# Substitutions in an antibody Fv against glutaredoxin

The binder covered two helices and neighbouring loop and strand residues of a glutaredoxin from Gammaproteobacteria, a surface mixing hydrophobic, polar and charged side chains.

Target sequence: MRYKKKKFLKNQAMNKFIIYSKNRCSYCVAAKSLLENKNIEFEEKMIDESPNDFNEMKEKAPNMRTLPVILDGDELIGGYHELINYLDE

Starting Fv: VH: QVQLQESGPGLVKPSQTLSLTCSFSGFSLSKKFTEVGWIRQPSGKGLEWLAYIRWDDRKIYNPSLKSRLTISKDTSKNQVSLKITSVTAADTAVYFCARGNIIKIDYWGQGTLVTVSS VL: DIQMTQSTSSLSASVGDRVTITCRASQRINGFVAWYQQKPGKAVKLLIYYASRLQSGVPSRFSGSGSGTDYTLTISSLQQEDFATYFCQQDFYYTSTFGQGTKLEIK

Predicted complex (target, then binder):
């Protein structure tokens, strides 16, 4: 139920964040919570539930070793701490 | 240099609509993640956020006041406006406009006093 | 709604003192706490955001700390210009809320 508000997002694909996550990932939860609480549109992709999402993540962020992996459209932001810096400027 | 300045009516009678304007310079509300909003403070009391408008035109209202609030922007004039309908003495406060981003509220105007009195 | 509680409404201190002001959130807020300084007739000034980040142009004697629900603002050596009212704010949820304020007065 808590995700239904977020599914009524504006259809502006060029400005949509993508968060690559897995289960039992505290920084993944923190990144999602930040964007949800600030009413910022995003799509979550669970790499431990989808081999396709894992491969997609590796293509877009081949040098990332940790989760979450966060993008703003096609721009790689990085992990949670990089997201904080990105939103601060 | 970022500057924000509030202007308002000073005195408003009960049941009327309170209109406030924030004029700002040194930044663009069109810059991604930029927000401009309104916070008020009754005399000797704490701060209460009212509403803000985002770079993407989304308007966010304090739920306890939402039915009485309207925020809007005029990008060509670097202005953000707030209307509060059906005012009472409880709406007497200093009204601040402020700029922020998703993470912080970093610049405030010096505030304008609005008194609601017969 | 998240309540932010500053248990001390007024504090007396002397120049040179180390002052700590506390703020408690009614729920966990992941470090999204800001601290503001307010003086009569002046614009409110951001001091600290994201619990411990110092805003540009703010003297280094100001620092912030805390986690979970408990957060503090510390002034390491109080100056004459620091006598003001200090507010905490949670900015984790879009329904942002402020503490009631702590007035720091000259002893």
């Amino acid at each position: 139920m808590r995700y239904k508000k977020k599914k009524f997002l504006k259809n502006q694909a060029m400005n949509k964040f993508i968060i690559y996550s897995k289960n039992r990932c505290s920084y993944c939860v923190a990144a999602k919570s930040l964007l949800e609480n600030k009413n910022i549109e995003f799509e979550e992709k669970m790499i431990d539930e989808s081999p396709n999402d894992f491969n997609e993540m590796k293509e877009k962020a081949p040098n990332m070793r940790t989760l979450p992996v966060i993008l703003d459209g096609d721009e790689l932001i990085g992990g949670y701490h990089e997201l904080i810096n990105y939103l601060d400027e | 240099q970022v500057q924000l300045q509030e202007s308002g009516p000073g005195l408003v009678k009960p049941s009327q609509t309170l209109s406030l304007t924030c004029s700002f310079s040194g930044f663009s509300l069109s810059k991604k993640f930029t927000e401009v909003g309104w916070i008020r403070q009754p005399s000797g009391k704490g701060l209460e956020w009212l509403a803000y408008i985002r770079w993407d035109d989304r308007k966010i209202y304090n739920p306890s006041l939402k039915s009485r609030l309207t925020i809007s922007k005029d990008t060509s004039k670097n202005q953000v406006s707030l209307k509060i309908t059906s005012v009472t003495a409880a709406d007497t406060a200093v009204y601040f406009c402020a700029r922020g981003n998703i993470i912080k509220i970093d610049y405030w105007g010096q505030g304008t006093l609005v008194t609601v009195s017969s | 709604d998240i309540q932010m509680t500053q248990s001390t409404s007024s504090l007396s201190a002397s120049v040179g003192d180390r002052v700590t002001i506390t703020c408690r959130a009614s729920q966990r807020i992941n470090g999204f706490v800001a601290w503001y300084q307010q003086k009569p007739g002046k614009a409110v000034k951001l001091l600290i955001y994201y619990a411990s980040r110092l805003q540009s142009g703010v003297p280094s004697r100001f620092s912030g700390s805390g986690s979970g629900t408990d957060y503090t603002l510390t002034i390491s050596s109080l100056q004459q210009e620091d006598f003001a009212t200090y507010f905490c704010q949670q900015d984790f949820y879009y329904t942002s809320t402020f503490g009631q304020g702590t007035k720091l007065e000259i002893k």

Binder residues carry H: or L: for the heavy or light chain, and target residues have no prefix. Numbering is sequential along each chain. All structures and effects on binding came from structure prediction, not from experiment. Each round altered the parent sequence, the best design up to that point.

## Round 1: L:R53G

L:R53 in CDR-L2 hydrogen-bonded to N85 and formed a salt bridge with D88. Glycine in its place ranked worse. It made no lasting contact, and L:Y49 also lost hold of D88, suggesting that the arginine helped organize this polar cluster.

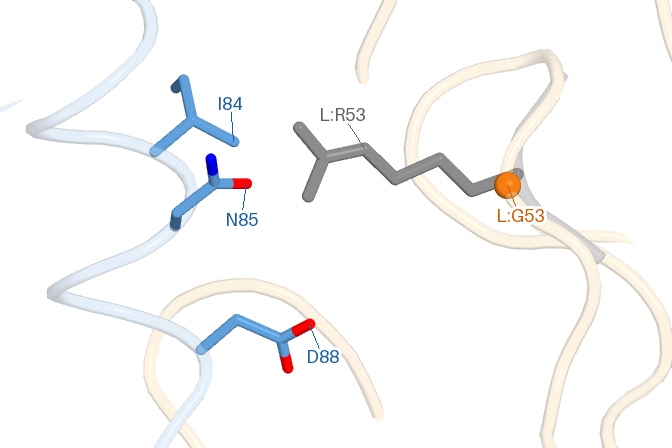
L:R53G beside I84, N85 and D88, with the old side chain gray, the new residue orange and target residues blue. Dashes in these pictures mark polar contacts in a single prediction; a bond that most other predictions lack is treated as absent in the text.

## Round 2: H:D56G

H:D56 in CDR-H2 had no steady contact with the target. The glycine variant came out ahead in the prediction and became the parent sequence. Glycine made no contact either, and L:F92 left S33, so the contacts did not explain the gain. Greater backbone freedom or removal of the charge may have helped.

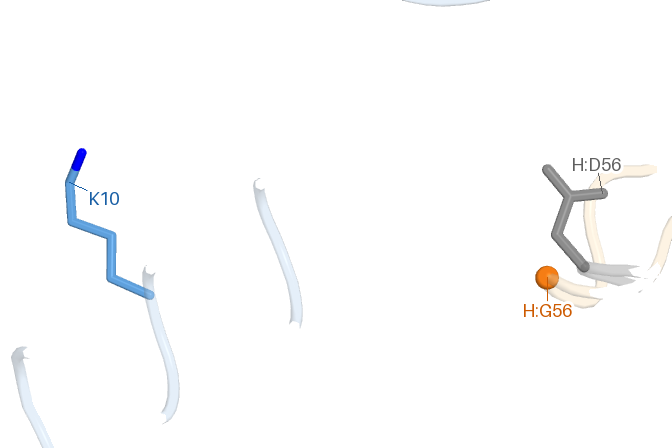
H:D56G, shown with target residue K10.

## Round 3: L:S96L

Leucine replaced L:S96, a CDR-L3 residue without a stable target partner. The ranking hardly moved, and serine stayed. The leucine only grazed K38, apparently too lightly to matter.

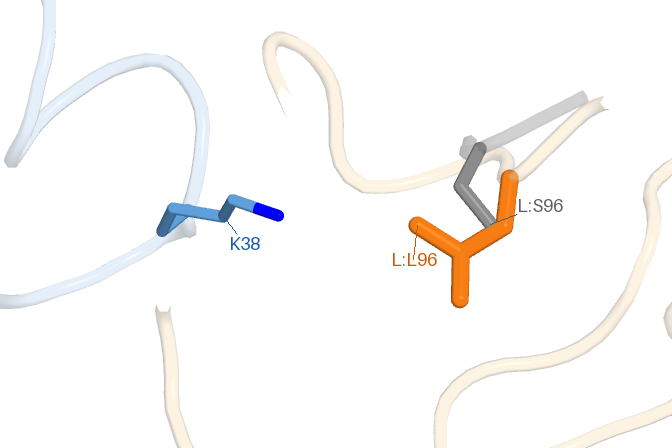
L:S96L near target residue K38.

## Round 4: H:I102Y

H:I102 in CDR-H3 nestled against K38, I40 and L87, with a backbone hydrogen bond to K38. Tyrosine was predicted to diminish binding. It kept that bond and the I40 and L87 contacts but lost the packing against K38, while H:K32 gained a hydrogen bond to Y86. The larger ring probably fitted less snugly.

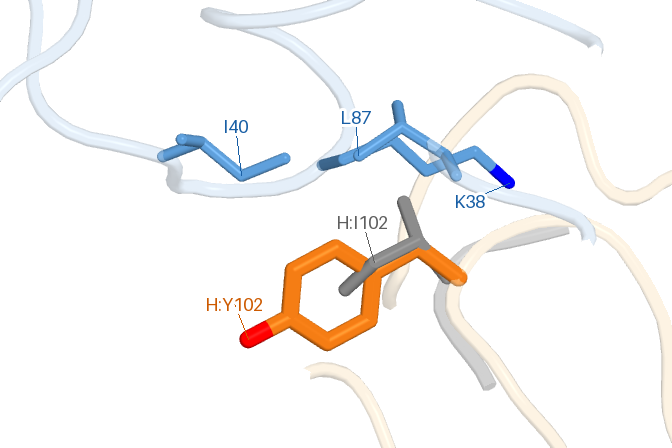
H:I102Y among target residues K38, I40 and L87.

## Round 5: H:R54F

From CDR-H2, H:R54 hydrogen-bonded to the backbone of K38 and N39. Substitution with phenylalanine ranked lower. The ring, which cannot donate such bonds, merely brushed K38. Although L:F92 regained S33, CDR-L3 lost contacts with N37 and K38, so the arginine likely steadied this whole stretch.

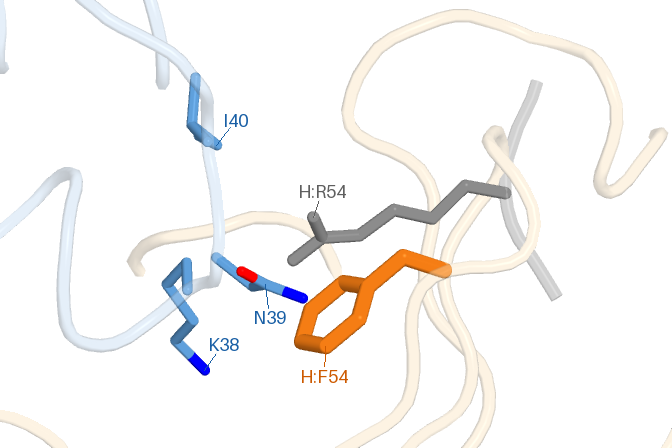
H:R54F beside target residues K38, N39 and I40.

## Round 6: L:R53S

This round put serine in place of L:R53, the partner of N85 and D88. The variant came out behind in the prediction. Serine held neither residue, and packing against D88 passed from L:Y49 to H:K104. Like glycine, it presumably lacked the necessary reach and charge.

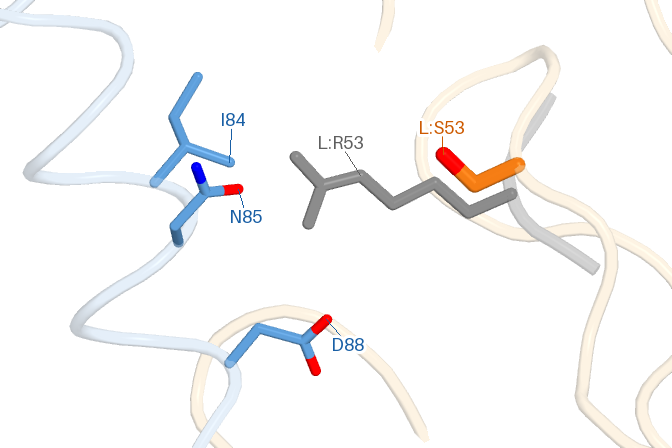
L:R53S with target residues I84, N85 and D88.

## Round 7: L:Y49N

The framework residue L:Y49 lay against D88 and hydrogen-bonded to it. Asparagine ranked about level and was not carried forward. It preserved the bond without the packing, and H:K104 gained a hydrogen bond to the D88 backbone. The ring therefore seemed dispensable.

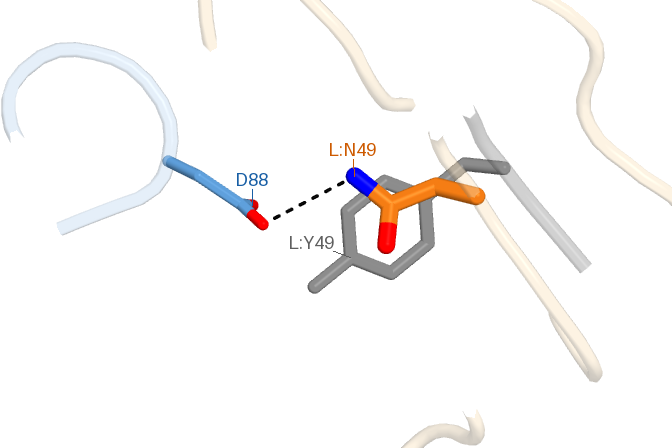
L:Y49N beside target residue D88.

## Round 8: L:Y93V

L:Y93 in CDR-L3 rested on N37. Valine was expected to leave affinity essentially unchanged, and the parent sequence stood. It touched N37 too, suggesting that a smaller side chain sufficed.

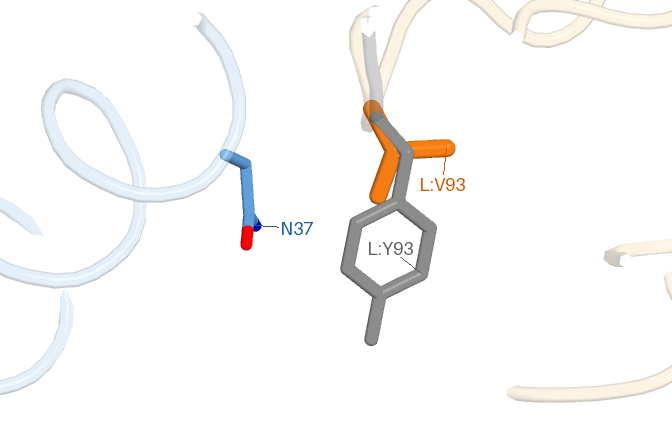
L:Y93V next to target residue N37.

## Round 9: H:I102E

Glutamate replaced H:I102, which sat against K38, I40 and L87. This variant ranked far worse. The binder shifted, and the glutamate traded those contacts for a backbone-to-backbone hydrogen bond with C25. H:R54 lost N39, and H:I103 lost L87. The cost of burying a carboxylate on a hydrophobic patch was the likely cause.

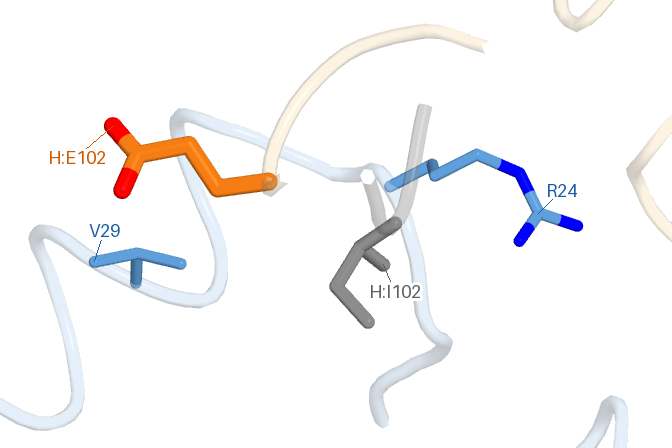
H:I102E with target residues R24 and V29, the old binder superimposed on the new pose.

## Round 10: L:Y49K

L:Y49, with its packing and hydrogen bond to D88, was changed to lysine. The substitution was expected to reduce affinity. Yet lysine lay against D88 and formed a salt bridge, and H:K104 bonded to the D88 backbone. With L:R53 and H:K104 already nearby, another positive charge may have crowded a site that accepted neutral tyrosine or asparagine.

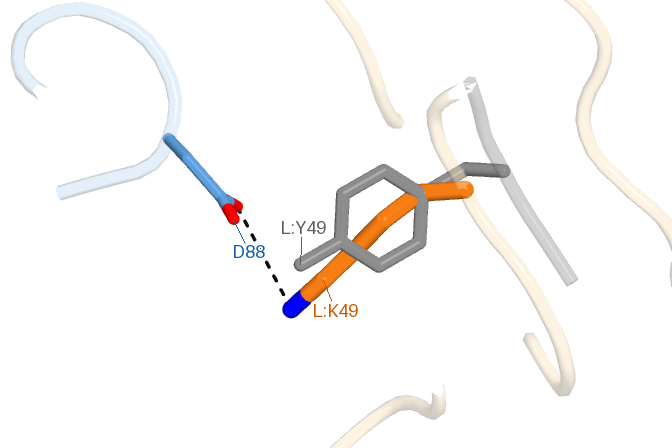
L:Y49K beside target residue D88.

## Round 11: L:T95P

L:T95 in CDR-L3 made no persistent target contact. Proline ranked higher and joined H:D56G in the parent sequence. It also stayed clear of the target, but L:F92 gained L34, while L:Y93 released N37 and L:Y94 released N37 and N39. Proline restricts the backbone and may have favored a better loop shape, though the contacts alone did not explain the result.

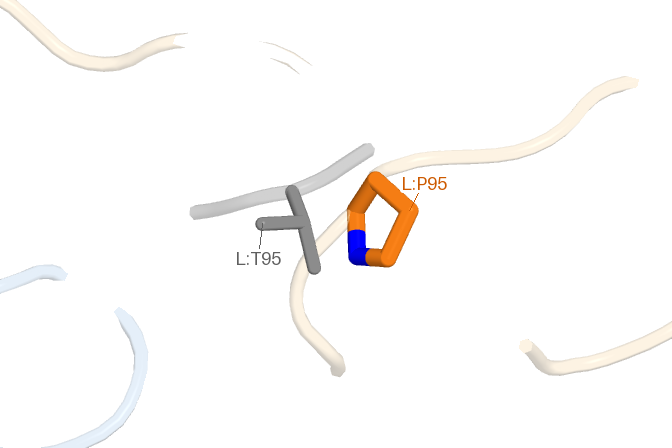
L:T95P, with no target residue close enough to draw.

## Round 12: H:I103H

H:I103 in CDR-H3 leaned on L87 and D88. Histidine came out far behind in the prediction. It retained both contacts and added a hydrogen bond to D88, while H:N101 lost its own. That exchange hardly accounted for so large a drop; perhaps the polar ring was a poor neighbour for L87.

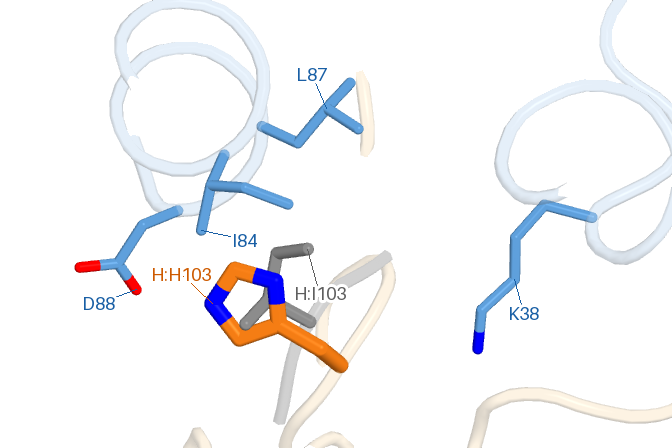
H:I103H among target residues K38, I84, L87 and D88.

## Round 13: H:R58N

In this parent sequence, H:R58 of CDR-H2 hydrogen-bonded to the N39 backbone and paired with E41. Asparagine ranked much the same, so arginine remained. The shorter side chain only skimmed N39, implying that the lost interactions contributed little.

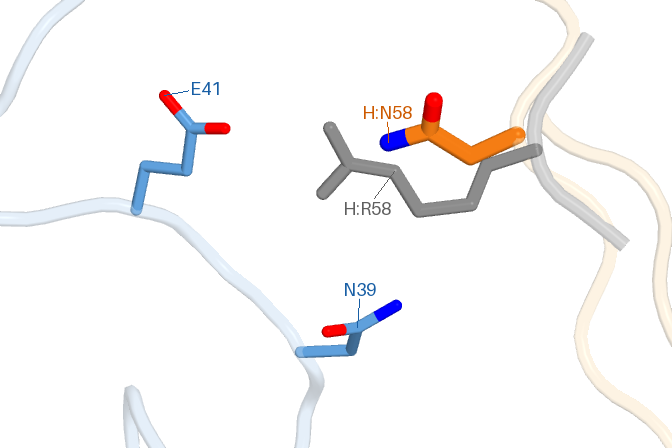
H:R58N near target residues N39 and E41.

## Round 14: L:D91Y

L:D91 in CDR-L3 held K38 through a salt bridge and a backbone hydrogen bond. A change to tyrosine was predicted to diminish binding. The hydrogen bond survived and L:Y94 gained contact with K38, but the salt bridge disappeared, as did the bond from H:I102 to K38. The aspartate probably both compensated and positioned the lysine's charge.

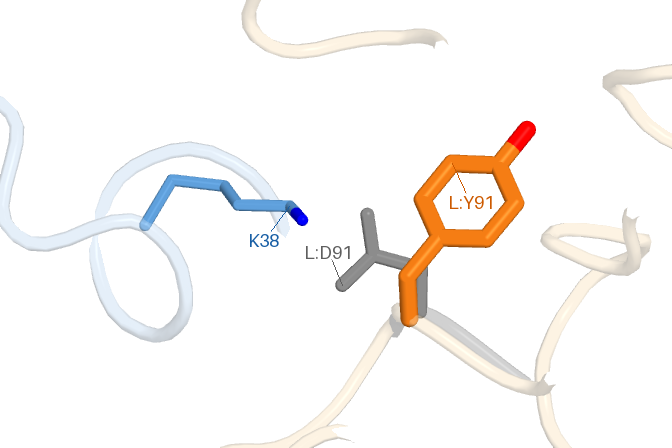
L:D91Y beside target residue K38.

## Round 15: L:S96L

L:S96, still without a steady target contact, was again replaced by leucine, now beside L:P95. The variant ranked better and was kept. Leucine again only grazed K38, but L:Y93 returned to N37, L:Y94 settled against K38, and H:N101 left D88 to bond with the L87 backbone. The parent sequence differed from that of round 3 only by the proline, which plausibly shaped the loop to make leucine useful.

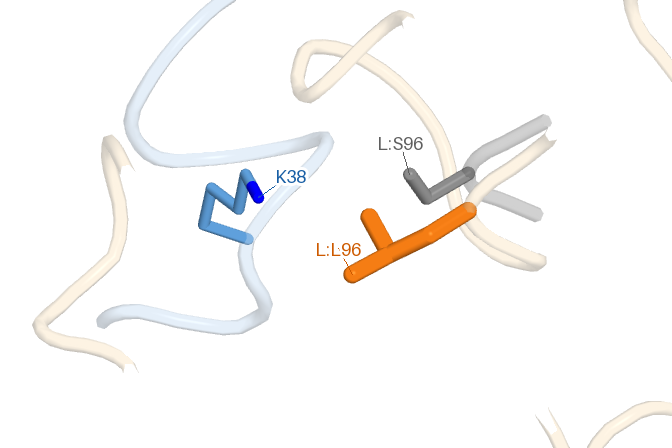
L:S96L, shown with target residue K38.

## The design with H:D56G, L:T95P and L:S96L

The best variant in the series carried these three substitutions. It ranked far better than the start, and its interface was predicted with confidence.

Final Fv: VH: QVQLQESGPGLVKPSQTLSLTCSFSGFSLSKKFTEVGWIRQPSGKGLEWLAYIRWGDRKIYNPSLKSRLTISKDTSKNQVSLKITSVTAADTAVYFCARGNIIKIDYWGQGTLVTVSS VL: DIQMTQSTSSLSASVGDRVTITCRASQRINGFVAWYQQKPGKAVKLLIYYASRLQSGVPSRFSGSGSGTDYTLTISSLQQEDFATYFCQQDFYYPLTFGQGTKLEIK

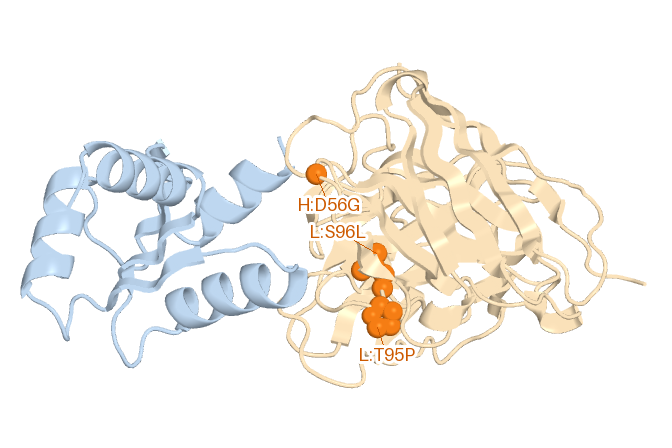
The whole complex, with the target pale blue, the binder pale orange, and H:D56G, L:T95P and L:S96L as orange spheres.

## What this target wants from a binder

The predictions favored an aliphatic centre, with H:I102 against K38, I40 and L87, and H:I103 against L87 and D88. Around it, they preferred well-placed polar partners: acidic L:D91 for K38, the long hydrogen-bond donor H:R54 for the K38 and N39 backbone, and basic L:R53 for N85 and D88. A neutral donor sufficed at L:49, while H:58 and L:93 tolerated smaller residues. Loop positions with little direct contact also counted, favoring glycine at H:56, proline at L:95 and, alongside that proline, leucine at L:96.

The predictions argued most strongly against glutamate at H:102 and histidine at H:103. They also disfavored a bulky ring at H:102, another positive charge at L:49, and the loss of L:R53, H:R54 or L:D91.